Engineer: The target is an Hpt domain-containing protein from Roseobacteraceae: MCRQISRSPLQRLLVAIGGGRDDLDELRSEYLSMAPELVQRLIGAHARGDLETLRITAHELKYNARDFGAEDLADLCEALERRARQGADIDRGELDKIAAAEENARVLLARLDLSDV

The starting nanobody, numbered sequentially along the chain, is: DVQLVESGGGLVQPGGSLRLSCAASESIANILVLAWYRQGPGEQRELVAVIFSSGSTNYADSVKGRFTISRDNAKNMVYLLMSNLRPEDTAVYYCNRGADDPWGQGTQVTVSS

Modelled complex:
């Protein structure tokens, strides 16, 4: 079953930015560009053992994903952020799950008709 | 959560200027949306200005041409430069990032003769 983008966060975001769907579309374009870059930053930070960059990047992706209703991605980022804060050993599989969730959310968000928000 | 602390409010005469500051507890470089809101006496909180991570901005019609939002990612600061202030701009001003974040204490702006 295909995961869906939660509409409630998008509706709240639309209200927060003044109700303009053109502005929401611009914001979506910003997210779609930024999210894959943040995933690559997570992968690089993990390869370097840079837990601080890993934590900060997971934090940023979590909040942006949540704003756009990508709740599964946000939850995975929250777990990664927590483990990094605790100094936990983080395996590559956890990052692979995040990368897959980001790609899925990206496809769904790109196809979402914003008039339905 | 990112903490955002507002400052820079005060008493100013009509036609005057103020710069509000919003200090973030964490990096804002990849926060997609940062915005200023205001709440006047007995009114609902309303959007004043929004700035996107791209640098694009949008403004409430009531403040266009008078207010400028900006961000300084290196300092983790968001600013609202207010010019040609009017009594109806009197409000508590709040800085926030998009949906669901808690509101801070705000900073009072009073425009009065």
């Amino acid at each position: 079953m295909c995961r869906q983008i939660s509409r409630s966060p998008l509706q709240r975001l639309l209200v927060a930015i003044g109700g303009g769907r053109d502005d929401l579309d611009e914001l979506r374009s910003e997210y779609l560009s930024m999210a894959p870059e943040l995933v690559q930053r997570l992968i690089g930070a993990h390869a370097r053992g840079d837990l601080e960059t890993l934590r900060i990047t997971a934090h940023e992706l979590k909040y942006n994903a949540r704003d756009f209703g990508a709740e599964d991605l946000a939850d995975l980022c929250e777990a990664l952020e927590r483990r990094a804060r605790q100094g936990a050993d983080i395996d590559r599989g956890e990052l692979d799950k995040i990368a897959a969730a980001e790609e899925n959310a990206r496809v769904l968000l790109a196809r979402l008709d914003l008039s339905d928000v | 959560d990112v903490q955002l602390v507002e400052s820079g409010g005060g008493l100013v005469q009509p036609g005057g200027s103020l710069r509000l500051s919003c200090a973030a507890s964490e990096s804002i470089a990849n926060i997609l949306v940062l915005a200023w809101y205001r709440q006047g006496p007995g009114e609902q909180r309303e959007l004043v200005a929004v700035i996107f991570s791209s640098g694009s901005t949008n403004y409430a019609d009531s403040v266009k041409g008078r207010f400028t939002i900006s961000r300084d990612n290196a300092k983790n600061m968001v600013y609202l430069l207010m010019s040609n202030l009017r009594p109806e701009d009197t409000a508590v001003y709040y800085c926030n990032r998009g949906a669901d974040d808690p509101w801070g204490q705000g900073t009072q702006v009073t425009v009065s003769s």

Analyst: Every structure and every effect on binding here is computed, not measured.

Engineer: Trial 1 is I31N+N58R. The binder's I31, in CDR1, has no steady contact, and its N58, in CDR2, hydrogen-bonds to target D23. True or false: the pair weakens predicted binding.

Analyst: False; predicted binding barely shifts. N31 grazes target Y63, and R58 forms salt bridges with target D23 and E26. Their exposure to water may limit the benefit. We keep the starting design as the working design.

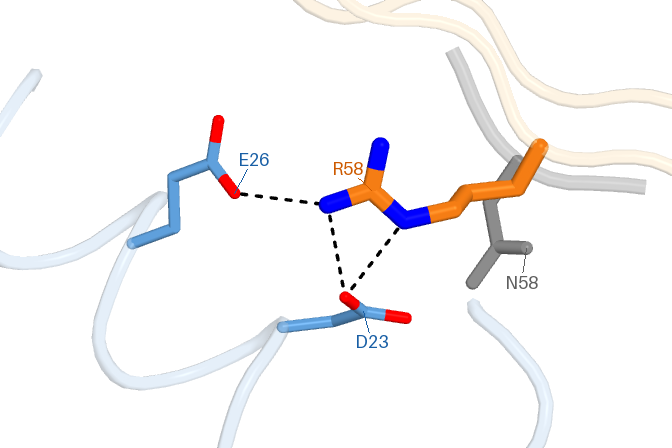
N58R beside target D23 and E26, with the old side chain gray, the new one orange and target residues blue. Throughout, dashed lines are the polar contacts of just the one model drawn; the text follows the consensus of the predictions, so the two can differ.

Engineer: Trial 2 is G98F+D100L, in CDR3. G98 brushes target L13 and A16, and D100 forms a salt bridge with target R12. Should these go into affinity maturation?

Analyst: No; they seem to undermine predicted binding. No reliable bound structure emerges. Leucine cannot pair with arginine's charge, and phenylalanine may fit poorly, but either could be responsible.

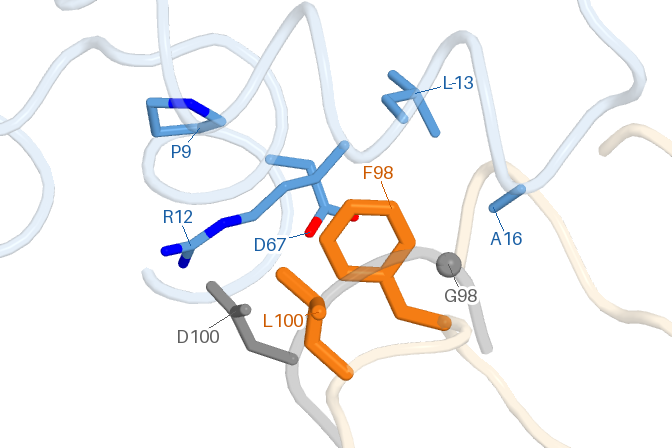
G98F+D100L with target P9, R12, L13, A16 and D67.

Engineer: Trial 3 is S56T, in CDR2, where serine hydrogen-bonds to target E26. Is that bad news for binding?

Analyst: No, good news: predicted binding rises. Threonine keeps the hydrogen bond and also rests against target E26, probably helped by its extra methyl group. S56T joins the working design.

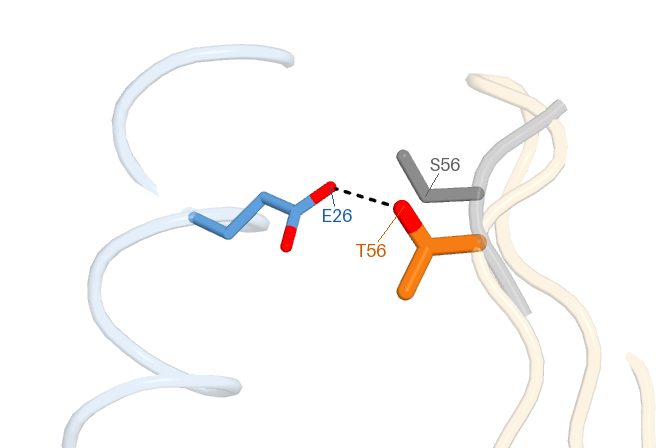
S56T beside target E26.

Engineer: Trial 4 is S54D+D100E. S54, in CDR2, hydrogen-bonds to target E26 and E30 and lies against the latter, while D100 pairs with target R12. True or false: predicted binding weakens.

Analyst: True, it becomes much weaker, and the model cannot place the binder with confidence. Aspartate facing two glutamates suggests repulsion, though the longer acid at 100 could also contribute.

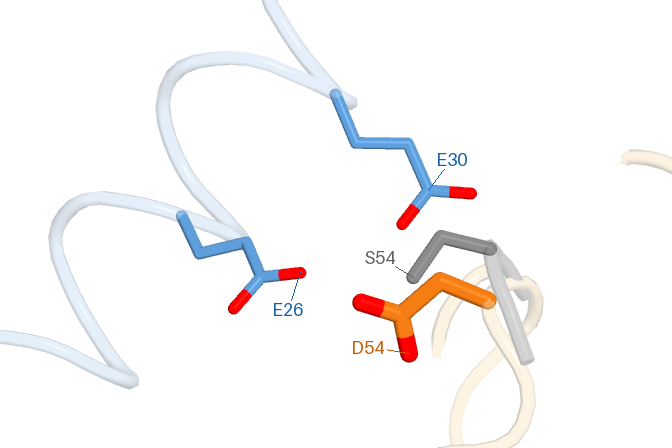
S54D with target E26 and E30.

Engineer: Trial 5 is A99P, in CDR3, where alanine leans on target R12. Should it go forward?

Analyst: It's optional; predicted binding seems unaffected. Proline, also compact and nonpolar, keeps that contact, while the binder's S54 loses its hydrogen bond to target E26. The working design keeps alanine.

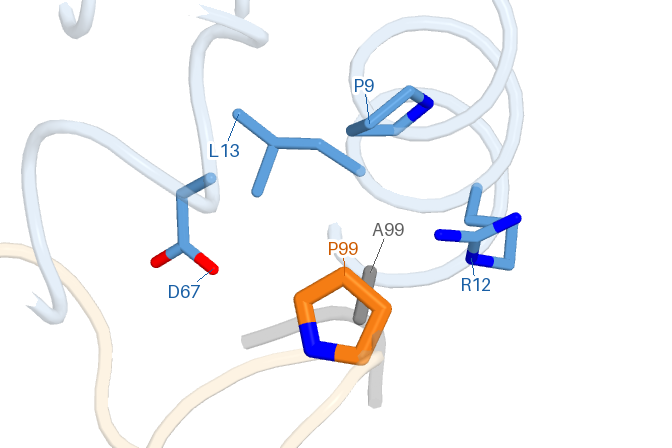
A99P with target P9, R12, L13 and D67.

Engineer: Trial 6 is S54N+N58A. S54 hydrogen-bonds to target E26 and E30, and N58 to target D23. Frankly, is this bad news?

Analyst: Yes, predicted binding suffers. N54 preserves serine's contacts, but A58 hardly reaches target D23. That lost hydrogen bond is a plausible cause, although neither mutation appears alone.

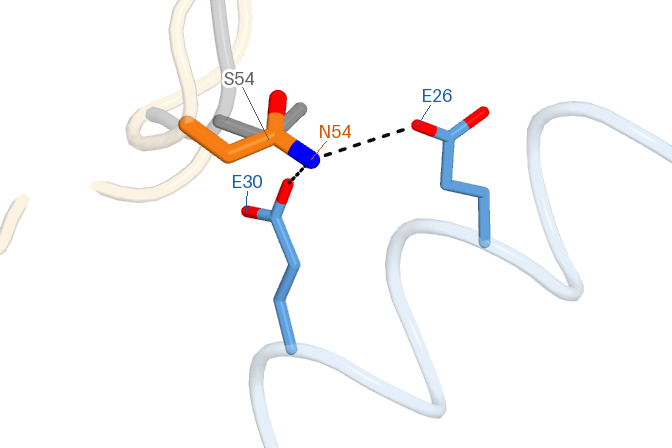
S54N with target E26 and E30.

Engineer: Trial 7 is L32D. This CDR1 leucine nestles among target E30, Y31, M34, N64 and F68. True or false: the mutation makes a weaker predicted binder.

Analyst: True, far weaker, with no dependable binding position. Aspartate would shed water to bury its charge among largely hydrophobic side chains, next to a glutamate, which is probably very costly.

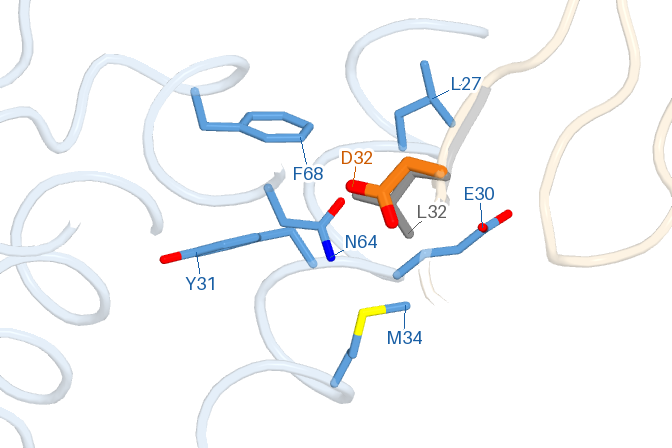
L32D, laid onto the earlier design's pose, with target L27, E30, Y31, M34, N64 and F68.

Engineer: Trial 8 is L32V+S53M. L32 occupies that same pocket, and S53, in CDR2, hydrogen-bonds to target E30. Should the pair go into maturation?

Analyst: No; it seems to undermine predicted binding severely, and the complex becomes uncertain. Valine may underfill the pocket, and methionine trades a hydroxyl for bulk. Their effects can't be separated.

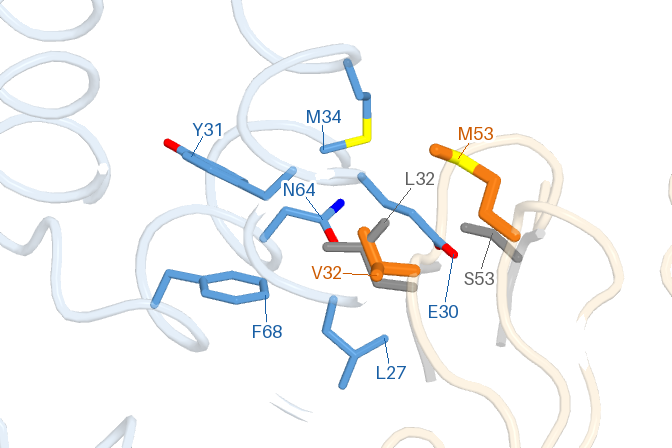
L32V+S53M with target L27, E30, Y31, M34, N64 and F68.

Engineer: Trial 9 is T56E. The threonine touches and hydrogen-bonds to target E26. Bad news?

Analyst: Yes, predicted binding falls. E56 brings negative charge close to target D23, and the binder's F52 and S54 both lose contact with target E26. This acidic patch probably repels another acid.

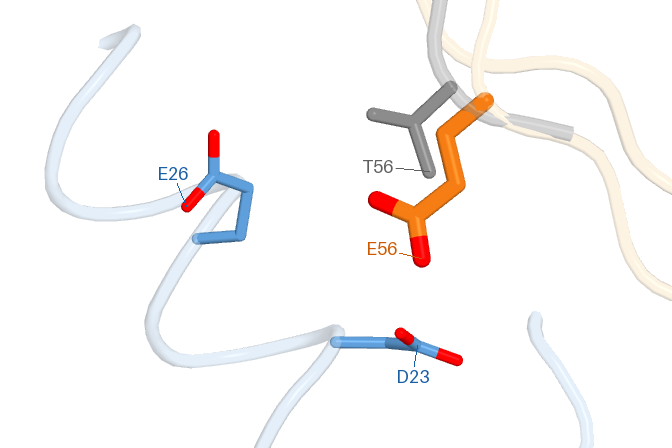
T56E with target D23 and E26.

Engineer: Trial 10 is N30Q, in CDR1. N30 sits against target M34 and E60, hydrogen-bonds to E60, and has a backbone hydrogen bond with target N64. True or false: predicted binding weakens.

Analyst: True, and by a lot. Glutamine reaches target L38 but loses the hydrogen bond to E60. Elsewhere, the binder's framework Y37 loses its bond to target A16's backbone, its A99 leaves target R12, and its E26 no longer presses on target H59. One extra carbon seems to misplace the amide and unsettle the wider fit.

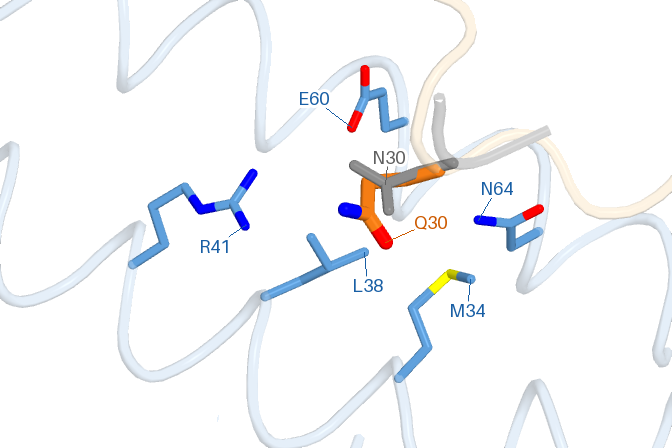
N30Q with target M34, L38, R41, E60 and N64.

Engineer: Trial 11 is I31V+S54G. I31 now just grazes target N64, and S54 hydrogen-bonds to target E26 and E30. Should these go forward?

Analyst: Yes; they seem to boost predicted binding, and both enter the working design. V31 has no steady contact, G54 hydrogen-bonds to target E30 through its backbone, and the binder's E26 eases off target H59. These contacts don't explain the gain; glycine may let the loop settle better, but valine could matter too.

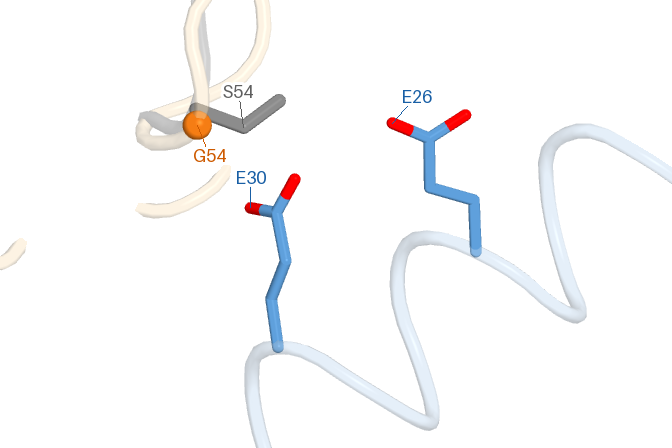
S54G with target E26 and E30.

Engineer: Trial 12 is T56S, restoring serine where threonine touches and hydrogen-bonds to target E26. Is that bad news?

Analyst: Yes, predicted binding suffers badly. Serine keeps the hydrogen bond but loses the snug contact. As in trial 3, the methyl group appears to matter, perhaps also by steadying the hydroxyl.

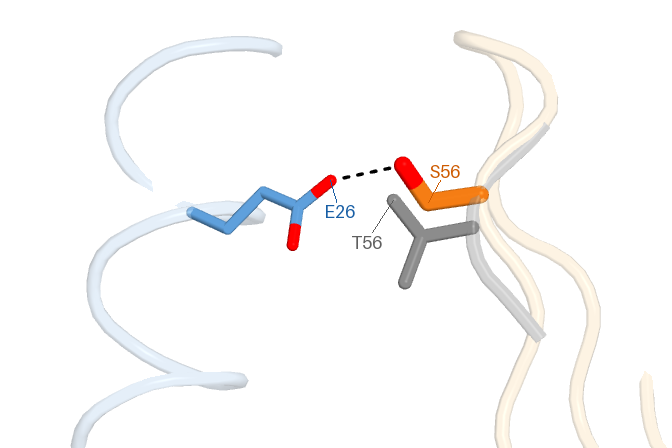
T56S beside target E26.

Engineer: Trial 13 is S53G, removing a serine that hydrogen-bonds to target E30. True or false: predicted binding weakens.

Analyst: False, it becomes stronger. G53 bonds to target E30 through its backbone, as G54 does. Adjacent glycines probably let the loop wrap closely around the carboxylate. S53G joins the working design.

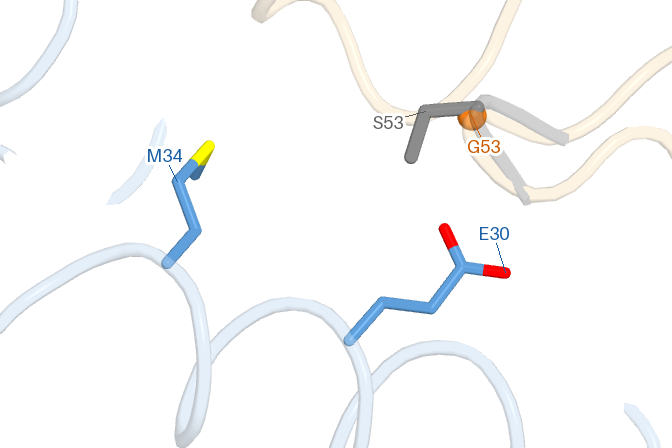
S53G with target E30 and M34.

Engineer: Trial 14 is G98D, where the glycine only skims target A16. Should it go into maturation?

Analyst: No; predicted binding drops sharply, with no convincing complex. Aspartate would lie near the target's nonpolar A16 and acidic D67, both likely poor neighbors for a negative charge.

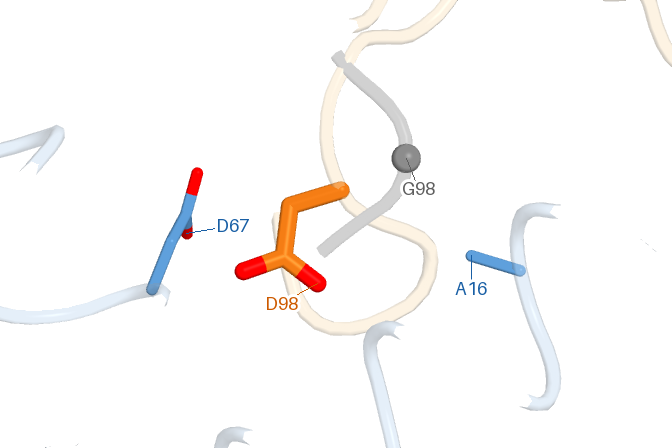
G98D, laid onto the earlier design's pose, with target A16 and D67.

Engineer: Trial 15 is F52V+D101E. F52, in CDR2, spreads across target I17, D23, E26 and L27, while D101, in CDR3, lightly touches target Y63. Bad news?

Analyst: Yes, predicted binding suffers heavily, and the binder's placement becomes unreliable. Valine probably cannot cover the ring's broad footprint, though D101E may share the blame.

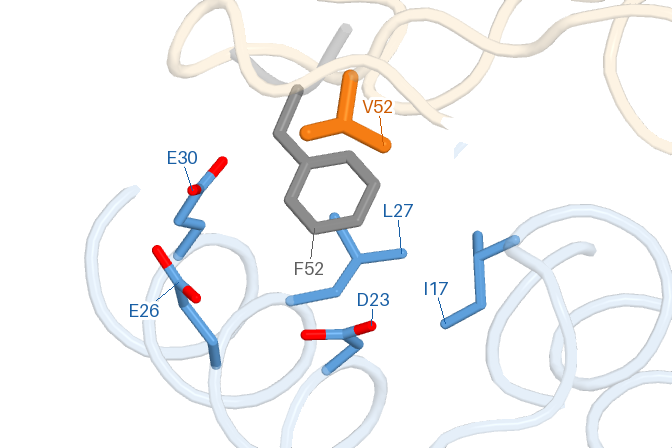
F52V with target I17, D23, E26, L27 and E30.

Engineer: Trial 16 is T56Y+G98L. T56 holds target E26, and G98 skims target A16. True or false: predicted binding weakens.

Analyst: True, greatly. Y56 touches and hydrogen-bonds to target D23 instead, and L98 meets target L13 and A16. The binder gains hydrogen bonds from S27 to target E60 and from L32 to target N64, and its V33 shifts from target I17 to L13. But its L32 leaves target F68, and its Y37 loses target A16. The two larger side chains together seem to displace the binder.

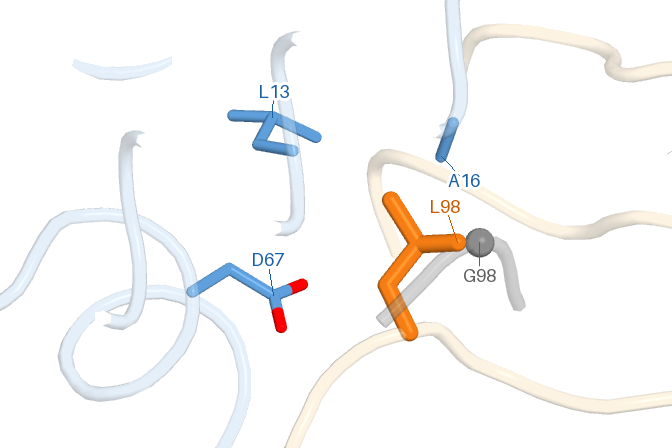
G98L with target L13, A16 and D67.

Engineer: Trial 17 is N30D+G54L. N30 engages target M34, E60 and N64, and G54's backbone bonds to target E30. Should the pair go forward?

Analyst: No; predicted binding falls steeply, leaving no trustworthy structure. Aspartate puts an acid beside target E60 in place of a hydrogen-bond donor, and leucine may crowd the glycine turn. Either might suffice.

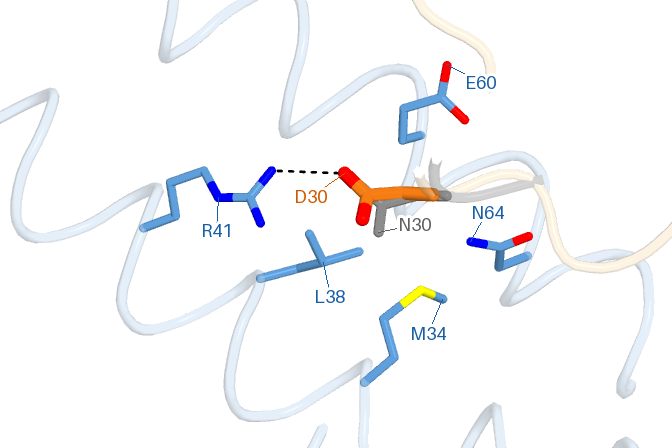
N30D with target M34, L38, R41, E60 and N64.

Engineer: Trial 18 is G98L+A99P. G98 skims target A16, and A99 now just brushes target A16 and D67. Is this bad news?

Analyst: No, good news: predicted binding rises, and both join the working design. L98 lies against target L13 and D67, and P99 against target A16. The binder's V31 gains contact with target Y63 and its R97 regains a salt bridge to target D67, although its L32 leaves target N64 and its Y37 loses target A16. Proline may hold the loop so that leucine fits. Leucine never appears alone, and proline was neutral in an earlier design, so the credit goes to the pair.

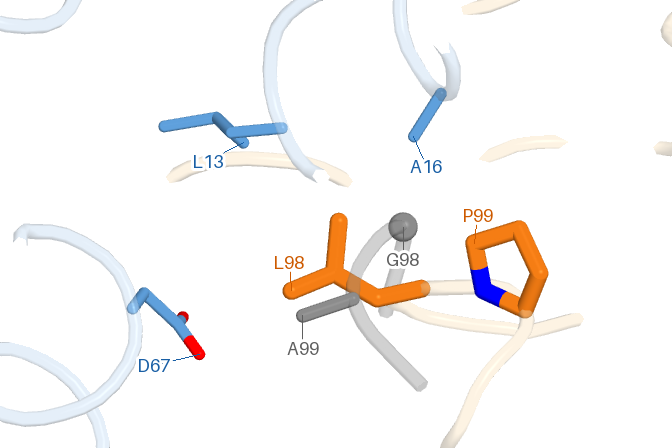
G98L+A99P with target L13, A16 and D67.

Engineer: Trial 19 is G53Y, replacing a glycine whose backbone hydrogen-bonds to target E30. True or false: predicted binding weakens.

Analyst: True. Tyrosine rests on target E30 and M34, and the binder's E26 and L32 regain close contact with target H59 and N64, respectively. But the backbone bond at 53 disappears, and the added contact apparently cannot repay it. Glycine stays.

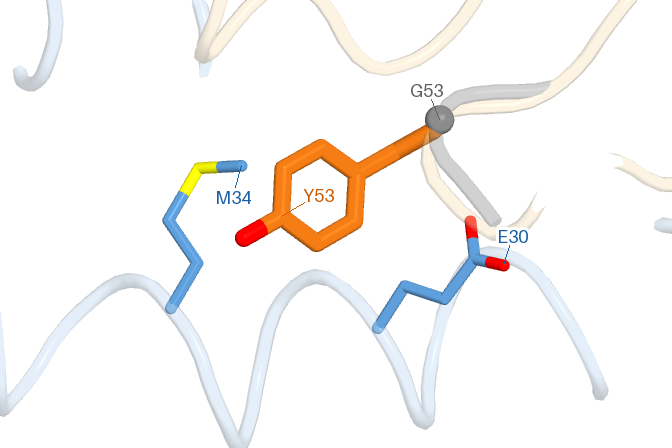
G53Y with target E30 and M34.

Engineer: Which design is best overall?

Analyst: The working design from trial 18, carrying I31V+S53G+S54G+S56T+G98L+A99P. It is predicted to bind far better than the start, with a confidently modelled interface.

Its sequence is: DVQLVESGGGLVQPGGSLRLSCAASESIANVLVLAWYRQGPGEQRELVAVIFGGGTTNYADSVKGRFTISRDNAKNMVYLLMSNLRPEDTAVYYCNRLPDDPWGQGTQVTVSS

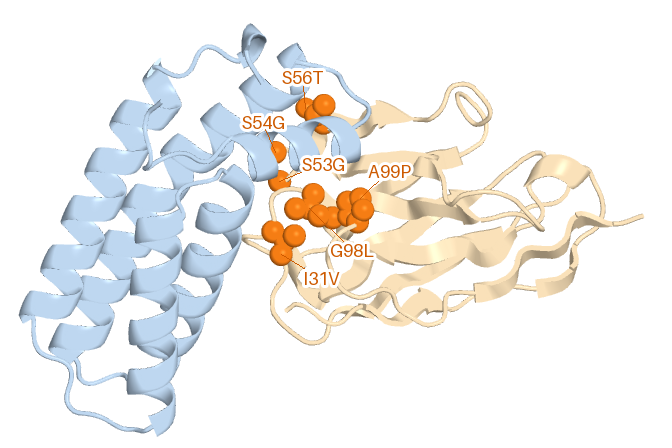
The whole final complex, with the target pale blue, the binder pale orange and side chains that differ from the start as orange spheres.

Engineer: What does this target want from a binder?

Analyst: The predictions favor a hydrophobic center on its helices: binder L32 among target Y31, M34 and F68, with binder V33 and F52 covering target I17 and L27. Beside that, they favor asparagine at binder position 30, donating a hydrogen bond to target E60.

Along the target's acidic D23, E26 and E30, they favor small, neutral donors from the binder: glycine backbones at 53 and 54, threonine at 56 and asparagine at 58. In CDR3, they favor L98 and P99 together against target L13 and A16. The binder's flanking R97 and D100 pair with target D67 and R12, though neither is varied alone.

They argue against acids at binder positions 32, 56 and 98, a longer amide at 30, serine at 56 and bulk at 53. Less certainly, since the evidence comes from paired mutations, they disfavor shrinking the binder's L32 or F52, or putting an acid at its positions 30 or 54.